Designing a minibinder against the glycine cleavage system H protein

How does a small helical protein take hold of a surface where carboxylates lie among valines, alanines and a tyrosine? Charged groups are costly to take out of water, while nonpolar groups gain from being covered, and a binder must accommodate both. Our site is such a surface, on the glycine cleavage system H protein from Fretibacterium.

The target sequence: MNFKADVSYTKTHEWAKKNGNVVVVGVDDYAQGALGDIVYVELPDVGATTKAGAAFGSLESTKAVSDLNAPVSGKVVKVNEALADSPDLVNSDPYGAAWMVEIEVPDDKDFEALMKVDAYKEYVKTLDH

The starting minibinder, 91 residues long: MTIRIILRDDPELRVLARFLREVQRRADRYARARDPERKAELRREIKALQRDRLRAANQRGASEKVIEALIKLRIELDRAMRRNESVTIVL

Here is the predicted structure of the unmutated complex.
């Protein structure tokens, strides 16, 4: 299982990377492994408002539909259109090519509340089975 | 544009008939709508109906054939709406 030190994490296995006033969001290696082969990704339209902890989209496999929960409140300013035709990128490159949305944020409060990699590793240990 | 969803006469898929009528009604409205904001709203409604139905099917342990039909509809309908192309989807 791969962790990225330069992103922050939610308890629902979304990663977030801050780039100025924009937060880039995807799902991590734990989520893609747990869900199996992703066949569809539902993402919001550009302009949608997100609320921290609330669903902004979904990941779908033959086994499950899993919510994508926003790490931060803000406004979606970019959506990765490649995932519409290539949802399997979520499995093969979750931290890179399968970035999902960019959310413009008013400040850093929501982002700074997220787990950094060491805290996230400890959290994941509590879930292992 | 025109979106037509056909459910083949398969006893295992009969459970989808009511759901597909609901999707078809909204797809017809989507195909006729000229206002971009109205089209976007209908697209979101169609996506929500499909997501909720697939989640329910998974929770109930629906057959592989039912799950595959719902996923096929999900993918083909999304593609048609993204590309503004007519489609006939056979399940």
């Amino acid at each position: 299982m791969n962790f990225k030190a330069d992103v922050s994490y939610t308890k629902t296995h979304e990663w977030a990377k801050k780039n100025g006033n924009v937060v880039v969001v995807g799902v991590d290696d734990y989520a893609q492994g747990a869900l199996g082969d992703i066949v569809y990704v539902e993402l919001p339209d550009v302009g949608a408002t997100t609320k921290a902890g609330a669903a902004f989209g979904s990941l779908e496999s033959t086994k499950a539909v899993s919510d994508l929960n926003a790490p931060v409140s803000g406004k979606v300013v970019k959506v990765n259109e490649a995932l519409a035709d290539s949802p399997d990128l979520v499995n093969s490159d979750p931290y890179g090519a399968a970035w999902m949305v960019e959310i413009e944020v008013p400040d850093d409060k929501d982002f700074e509340a997220l787990m950094k990699v060491d805290a996230y590793k400890e959290y994941v240990k509590t879930l292992d089975h | 544009m025109t979106i037509r969803i056909i459910l083949r006469d398969d006893p295992e898929l009969r459970v989808l008939a009511r759901f597909l009528r609901e999707v078809q009604r909204r797809a017809d409205r989507y195909a006729r709508a000229r206002d971009p904001e109205r089209k976007a709203e209908l697209r979101r409604e169609i996506k929500a109906l499909q997501r909720d139905r697939l989640r329910a099917a998974n929770q109930r342990g629906a057959s592989e054939k039912v799950i595959e039909a719902l996923i096929k509809l999900r993918i083909e309908l999304d593609r048609a709406m993204r590309r503004n192309e007519s489609v006939t989807i056979v399940l």

Every structure and outcome here is computed, and none is measured. Each step makes one replacement in the parent, meaning the best binder so far, and is judged against it.

Problem: Does the binder bind the target better with p.Leu49Ile?

Solution: Yes, it is predicted to, and this variant becomes the parent. Neither leucine nor isoleucine at this helix 2 position keeps contact with the target. Elsewhere, binder Arg55 gains a hydrogen bond to the backbone of target Val65. The effect may be indirect, but the contacts leave its cause open.

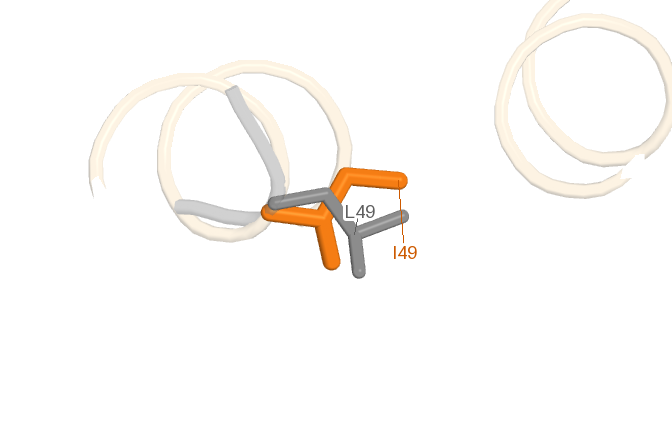
The p.Leu49Ile replacement, old side chain gray and new orange, with target residues, otherwise blue, too distant to be drawn. Each close-up shows one of several predicted models, with close polar atoms joined by dashes; the text follows the consensus of the predictions, so the two can differ.

Problem: Is p.Lys47Leu a gain-of-affinity replacement?

Solution: No, it reduces predicted affinity. Lysine on helix 2 rests against target Glu42, as does leucine, and binder Arg74 gains packing against target Glu60. Removing a positive charge beside a carboxylate probably costs more than that packing returns. Lys47 stays.

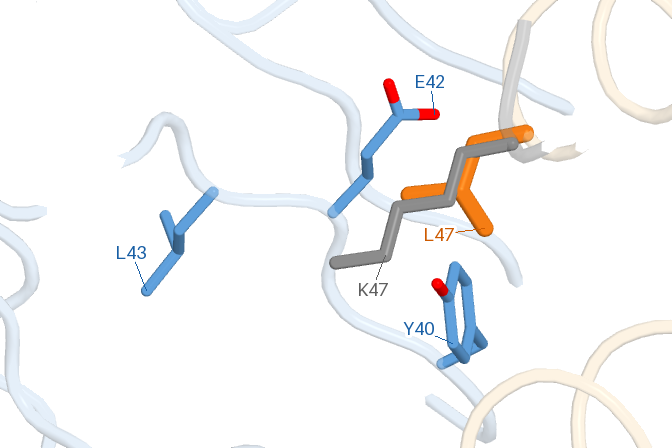
The p.Lys47Leu replacement beside target Tyr40, Glu42 and Leu43.

Problem: Would p.Ile71Leu hurt the binder's grip on the target?

Solution: No, it is expected to improve it, and Leu71 is carried forward. Both isomers reach from helix 3 to target Val39 and Thr62. Moving the branch outward may fit those side chains better, and leucine generally favors helices. The gain comes even though binder Arg55 loses its hydrogen bond and packing with target Val65.

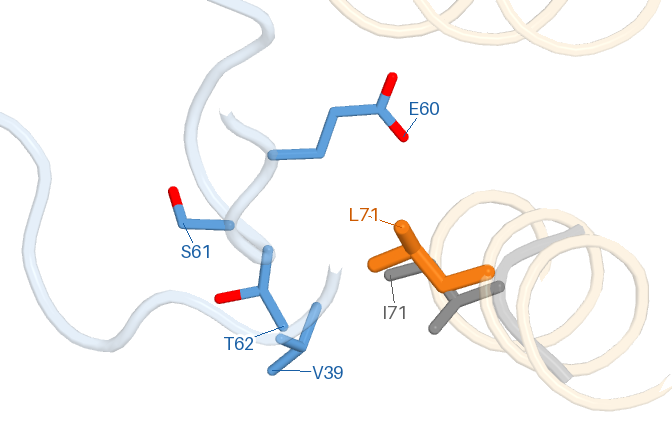
The p.Ile71Leu replacement with target Val39, Glu60, Ser61 and Thr62.

Problem: Is binding lost with p.Asp78Lys?

Solution: Yes, predicted binding declines sharply. Aspartate on helix 3 lies against target Tyr40 and hydrogen-bonds to it. With lysine, the binder cannot be placed reliably on the target. A longer, oppositely charged side chain may not suit the space beside the tyrosine, and Asp78 stays.

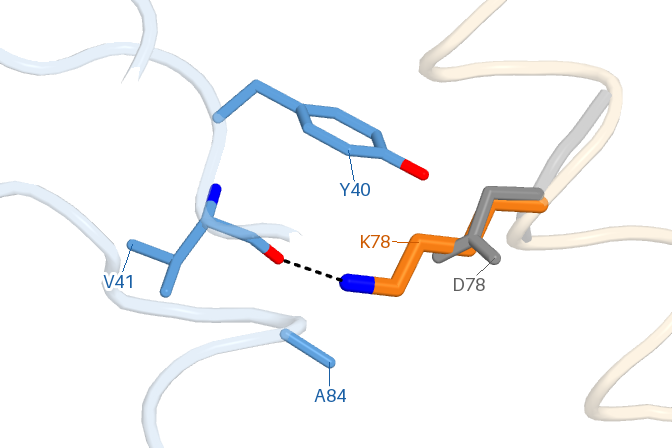
The p.Asp78Lys replacement with target Tyr40, Val41 and Ala84.

Problem: Does the binder hold the target better with p.Arg32Ala?

Solution: No, computed binding is about the same. This helix 1 position makes no lasting target contact with either side chain, which probably explains why size and charge matter little here. The parent keeps its arginine.

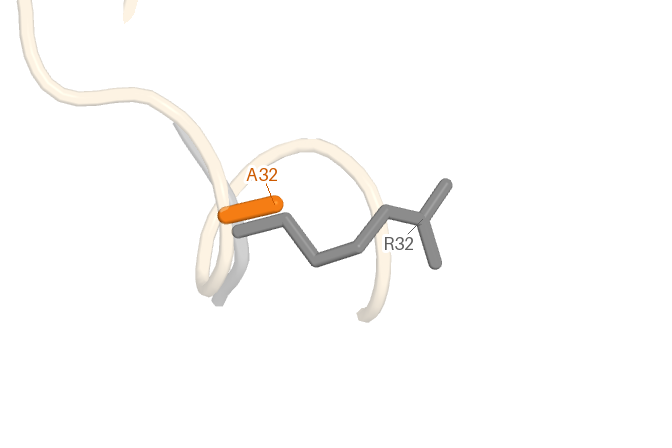
The p.Arg32Ala replacement, with no target residue near enough to draw.

Problem: Does p.Gly61Ser bring a gain in affinity?

Solution: No, modelled affinity falls, so Gly61 stays. Neither residue in this binder loop engages the target, so contacts offer no explanation. Glycine can adopt backbone angles that strain other residues, and the loop may need that freedom.

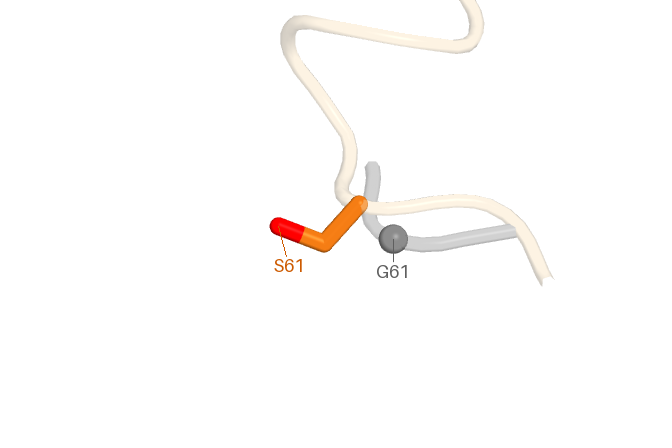
The p.Gly61Ser replacement, with no target residue within drawing range.

Problem: Would p.Arg74Ser loosen the binder's grip?

Solution: Yes, it is predicted to weaken binding greatly. Arginine on helix 3 lies against target Tyr40 and forms salt bridges with target Glu42 and Glu60. The serine variant yields no trustworthy binding arrangement. Short and neutral, serine presumably supplies neither the packing nor the charge pairing, and it is dropped.

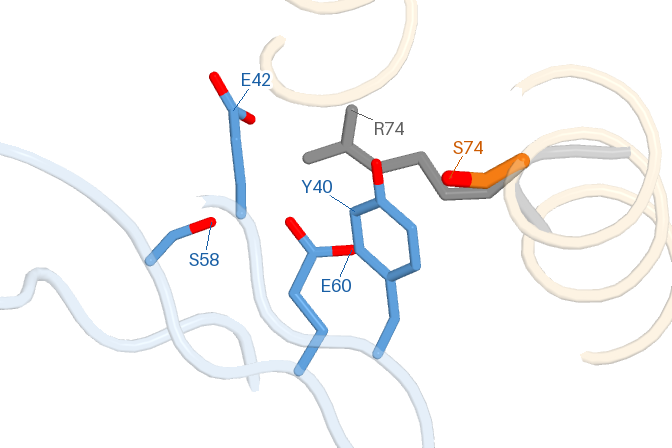
The p.Arg74Ser variant laid onto the parent's pose, with target Tyr40, Glu42, Ser58 and Glu60.

Problem: Does binding suffer with p.Arg51His?

Solution: Yes, the computed decline is large. Arginine on helix 2 forms a salt bridge with target Glu42, whereas histidine only grazes target Ser58, Glu60 and Asp67. Histidine is shorter and mostly uncharged at neutral pH, so it is probably a poor partner for these acids. Arg51 remains.

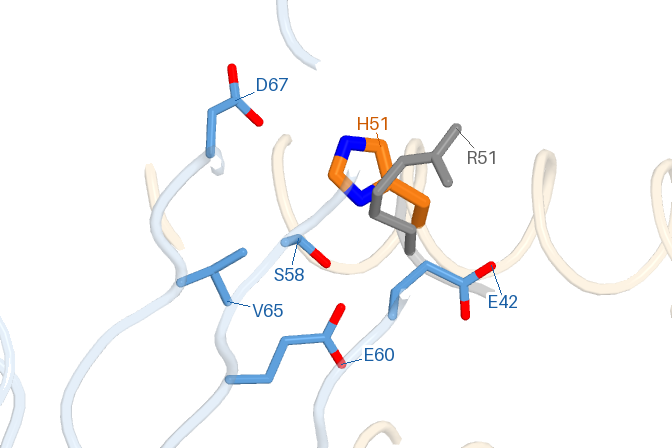
The p.Arg51His replacement among target Glu42, Ser58, Glu60, Val65 and Asp67.

Problem: Does the binder bind better with p.Asn58Asp?

Solution: No, predicted binding is worse, and the parent stands. Asparagine on helix 2 brushes target Thr62, Lys63, Ala64 and Val65, while aspartate settles against Val65. The shapes are similar, so the likely penalty is a negative charge placed against a nonpolar side chain on an already acidic surface.

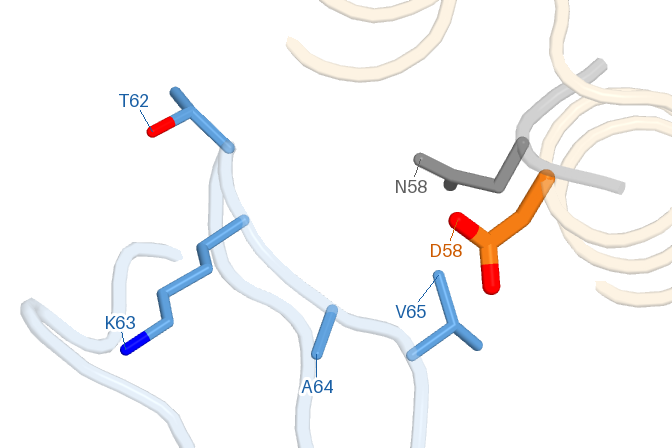
The p.Asn58Asp replacement beside target Thr62, Lys63, Ala64 and Val65.

Problem: Is p.Arg82Val a gain-of-affinity replacement?

Solution: No, it greatly reduces predicted affinity. Arginine on helix 3 leans on target Ala84 and forms a salt bridge with target Asp85, both in a helix. With valine, no dependable model of the complex emerges. It probably lacks the reach and charge to secure this part of the interface, so Arg82 stays.

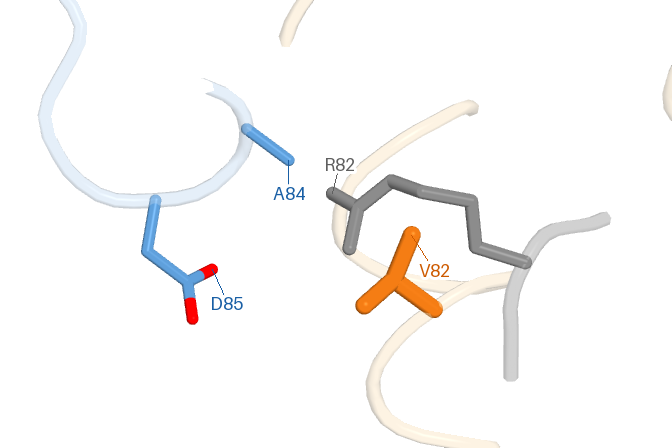
The p.Arg82Val replacement with target Ala84 and Asp85.

Problem: Would the p.Asn58Phe variant hurt the binder's grip?

Solution: No, the modelled grip improves, and Phe58 joins the parent. Where asparagine only skims the target loop residues Thr62, Lys63 and Ala64 and the adjoining Val65, phenylalanine packs against them all. Its broad ring plausibly shields their nonpolar atoms from water in a way the small amide cannot.

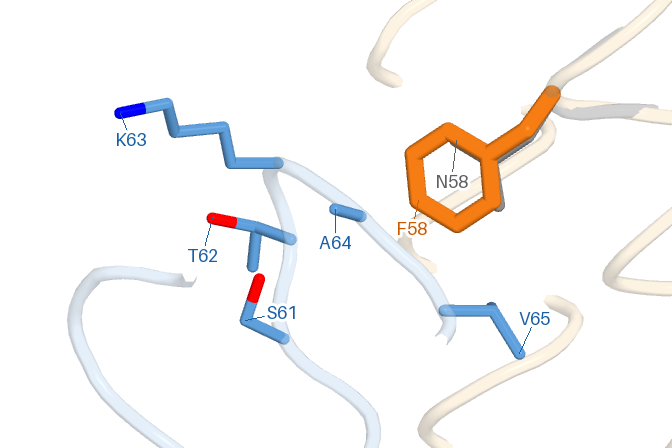
The p.Asn58Phe replacement alongside target Ser61 through Val65.

Problem: Is binding lost with p.Arg74Ile?

Solution: Yes, binding is expected to decline. Isoleucine keeps arginine's contact with target Tyr40 but gives up the salt bridges to target Glu42 and Glu60. Binder Ile67 also loses its packing with target Thr62, and binder Ile75 with target Tyr40, although binder Arg55 regains its contacts with target Val65. Taken with the serine result, this suggests that packing does only part of arginine's job. Arg74 stays.

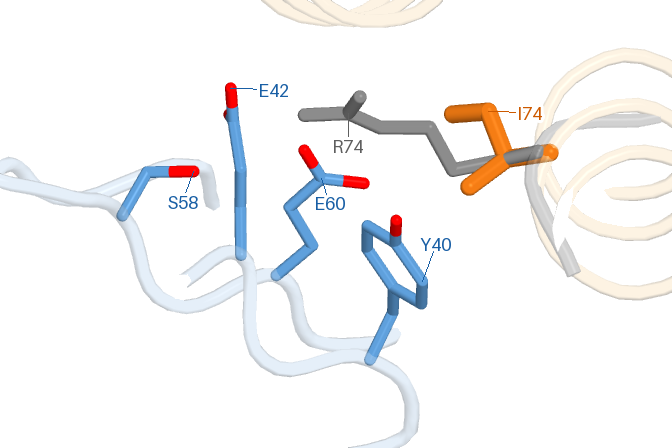
The p.Arg74Ile replacement with target Tyr40, Glu42, Ser58 and Glu60.

Problem: Is the target bound better with p.Asp78Ile?

Solution: No, predicted binding is far worse. In this parent, aspartate simply rests against target Tyr40, and isoleucine does too. Binder Arg43 loses its salt bridge to target Asp45, while binder Arg55 and Arg74 gain packing with target Val65 and Glu60, respectively. These shifts hardly explain so large a drop. Since lysine also fares badly, the small carboxylate itself may matter, and Asp78 is kept.

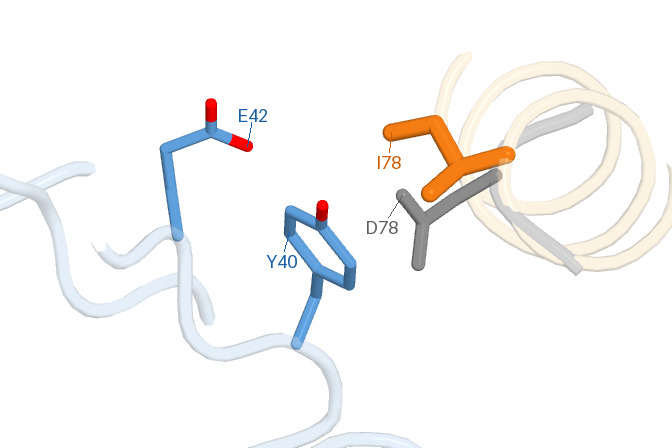
The p.Asp78Ile replacement beside target Tyr40 and Glu42.

Problem: Does p.Leu71Arg raise affinity?

Solution: No, it lowers computed affinity. Arginine retains leucine's contact with target Val39 but trades packing against target Thr62 for a hydrogen bond to the backbone of target Ser61. Binder Arg51 and Arg55 gain contacts, yet binder Ile67 comes away from target Thr62, and binder Ile75 from target Val39 and Tyr40. A long, charged side chain seems to disrupt this nonpolar cluster. Leu71 remains.

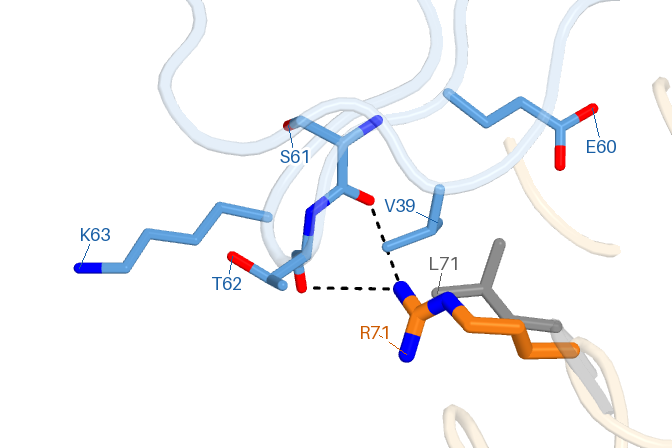
The p.Leu71Arg replacement with target Val39 and Glu60 through Lys63.

Problem: Would p.Phe58Lys weaken the binder's hold?

Solution: Yes, and the predicted loss is large. The ring covers target Thr62 through Val65, whereas lysine packs only against target Lys63 and hydrogen-bonds to the backbone of target Thr62 and Lys63. Those bonds apparently cannot repay the lost coverage, and like charges may also repel. The parent is unchanged.

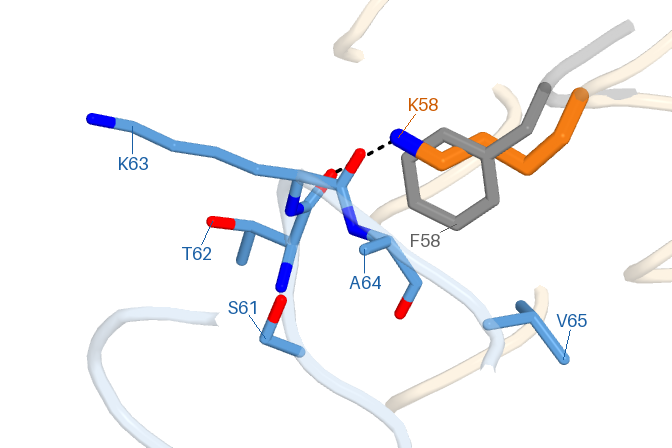
The p.Phe58Lys replacement alongside target Ser61 through Val65.

Problem: Is binding lost with p.Phe58Gln?

Solution: Yes, modelled binding declines, so Phe58 stays. Glutamine hydrogen-bonds to the backbone of target Ser61, Thr62 and Val65, but of the ring's packing partners it keeps only Ala64. Binder Arg55 also recovers its contacts with target Val65. Hydrogen bonds at an interface largely replace bonds to water, which may be why they are worth less here than a buried ring.

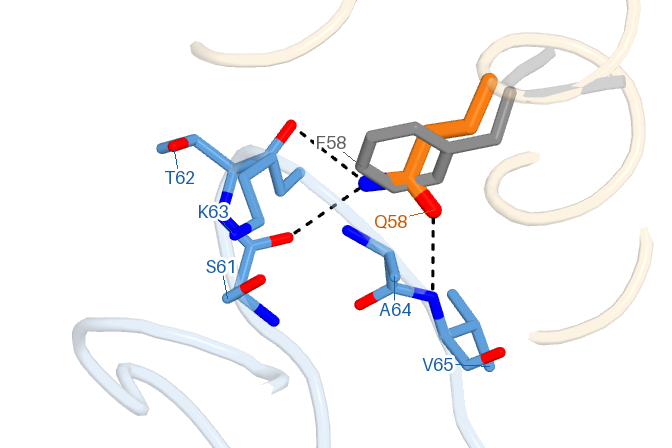
The p.Phe58Gln replacement alongside target Ser61 through Val65.

The best design overall carries p.Leu49Ile, p.Asn58Phe and p.Ile71Leu. It is predicted to bind far better than the starting design, and its interface is modelled with confidence.

Its sequence: MTIRIILRDDPELRVLARFLREVQRRADRYARARDPERKAELRREIKAIQRDRLRAAFQRGASEKVIEALLKLRIELDRAMRRNESVTIVL

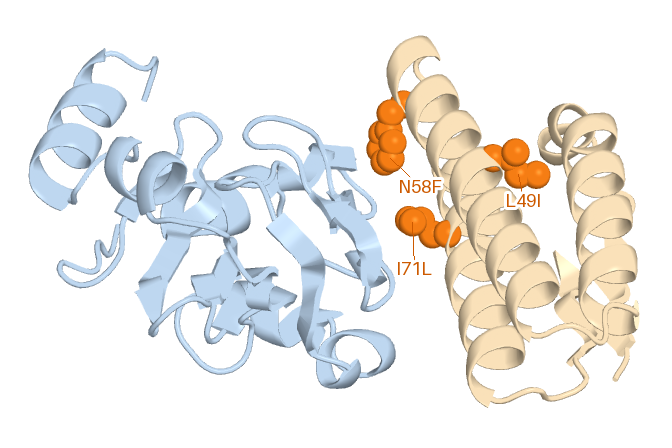
The whole final complex, target pale blue and binder pale orange, with side chains that differ from the start as orange spheres.

What, then, does this target want? The predictions favor arginines on helices 2 and 3 facing its acids: binder Arg51 at target Glu42, binder Arg74 at target Glu42 and Glu60 and against Tyr40, and binder Arg82 at target Asp85. Binder Arg43 and Arg44 pair with target Asp45, binder Arg55 with target Asp67, and binder Arg83 with target Asp85, though no step tests these directly.

Among those charges, the predictions favor nonpolar packing: an aromatic ring at binder position 58 over target Thr62 through Val65, and leucine at binder position 71 against target Val39 and Thr62, flanked by binder Ile67 and Ile75. They also prefer binder Asp78 beside target Tyr40, binder Lys47 over leucine and, for unclear reasons, binder Ile49 and Gly61 away from the interface. They disfavor shortening and neutralizing the tested interface arginines, exchanging binder Asp78 for a basic or nonpolar residue, putting charge at binder positions 58 or 71, and giving up broad packing for backbone hydrogen bonds.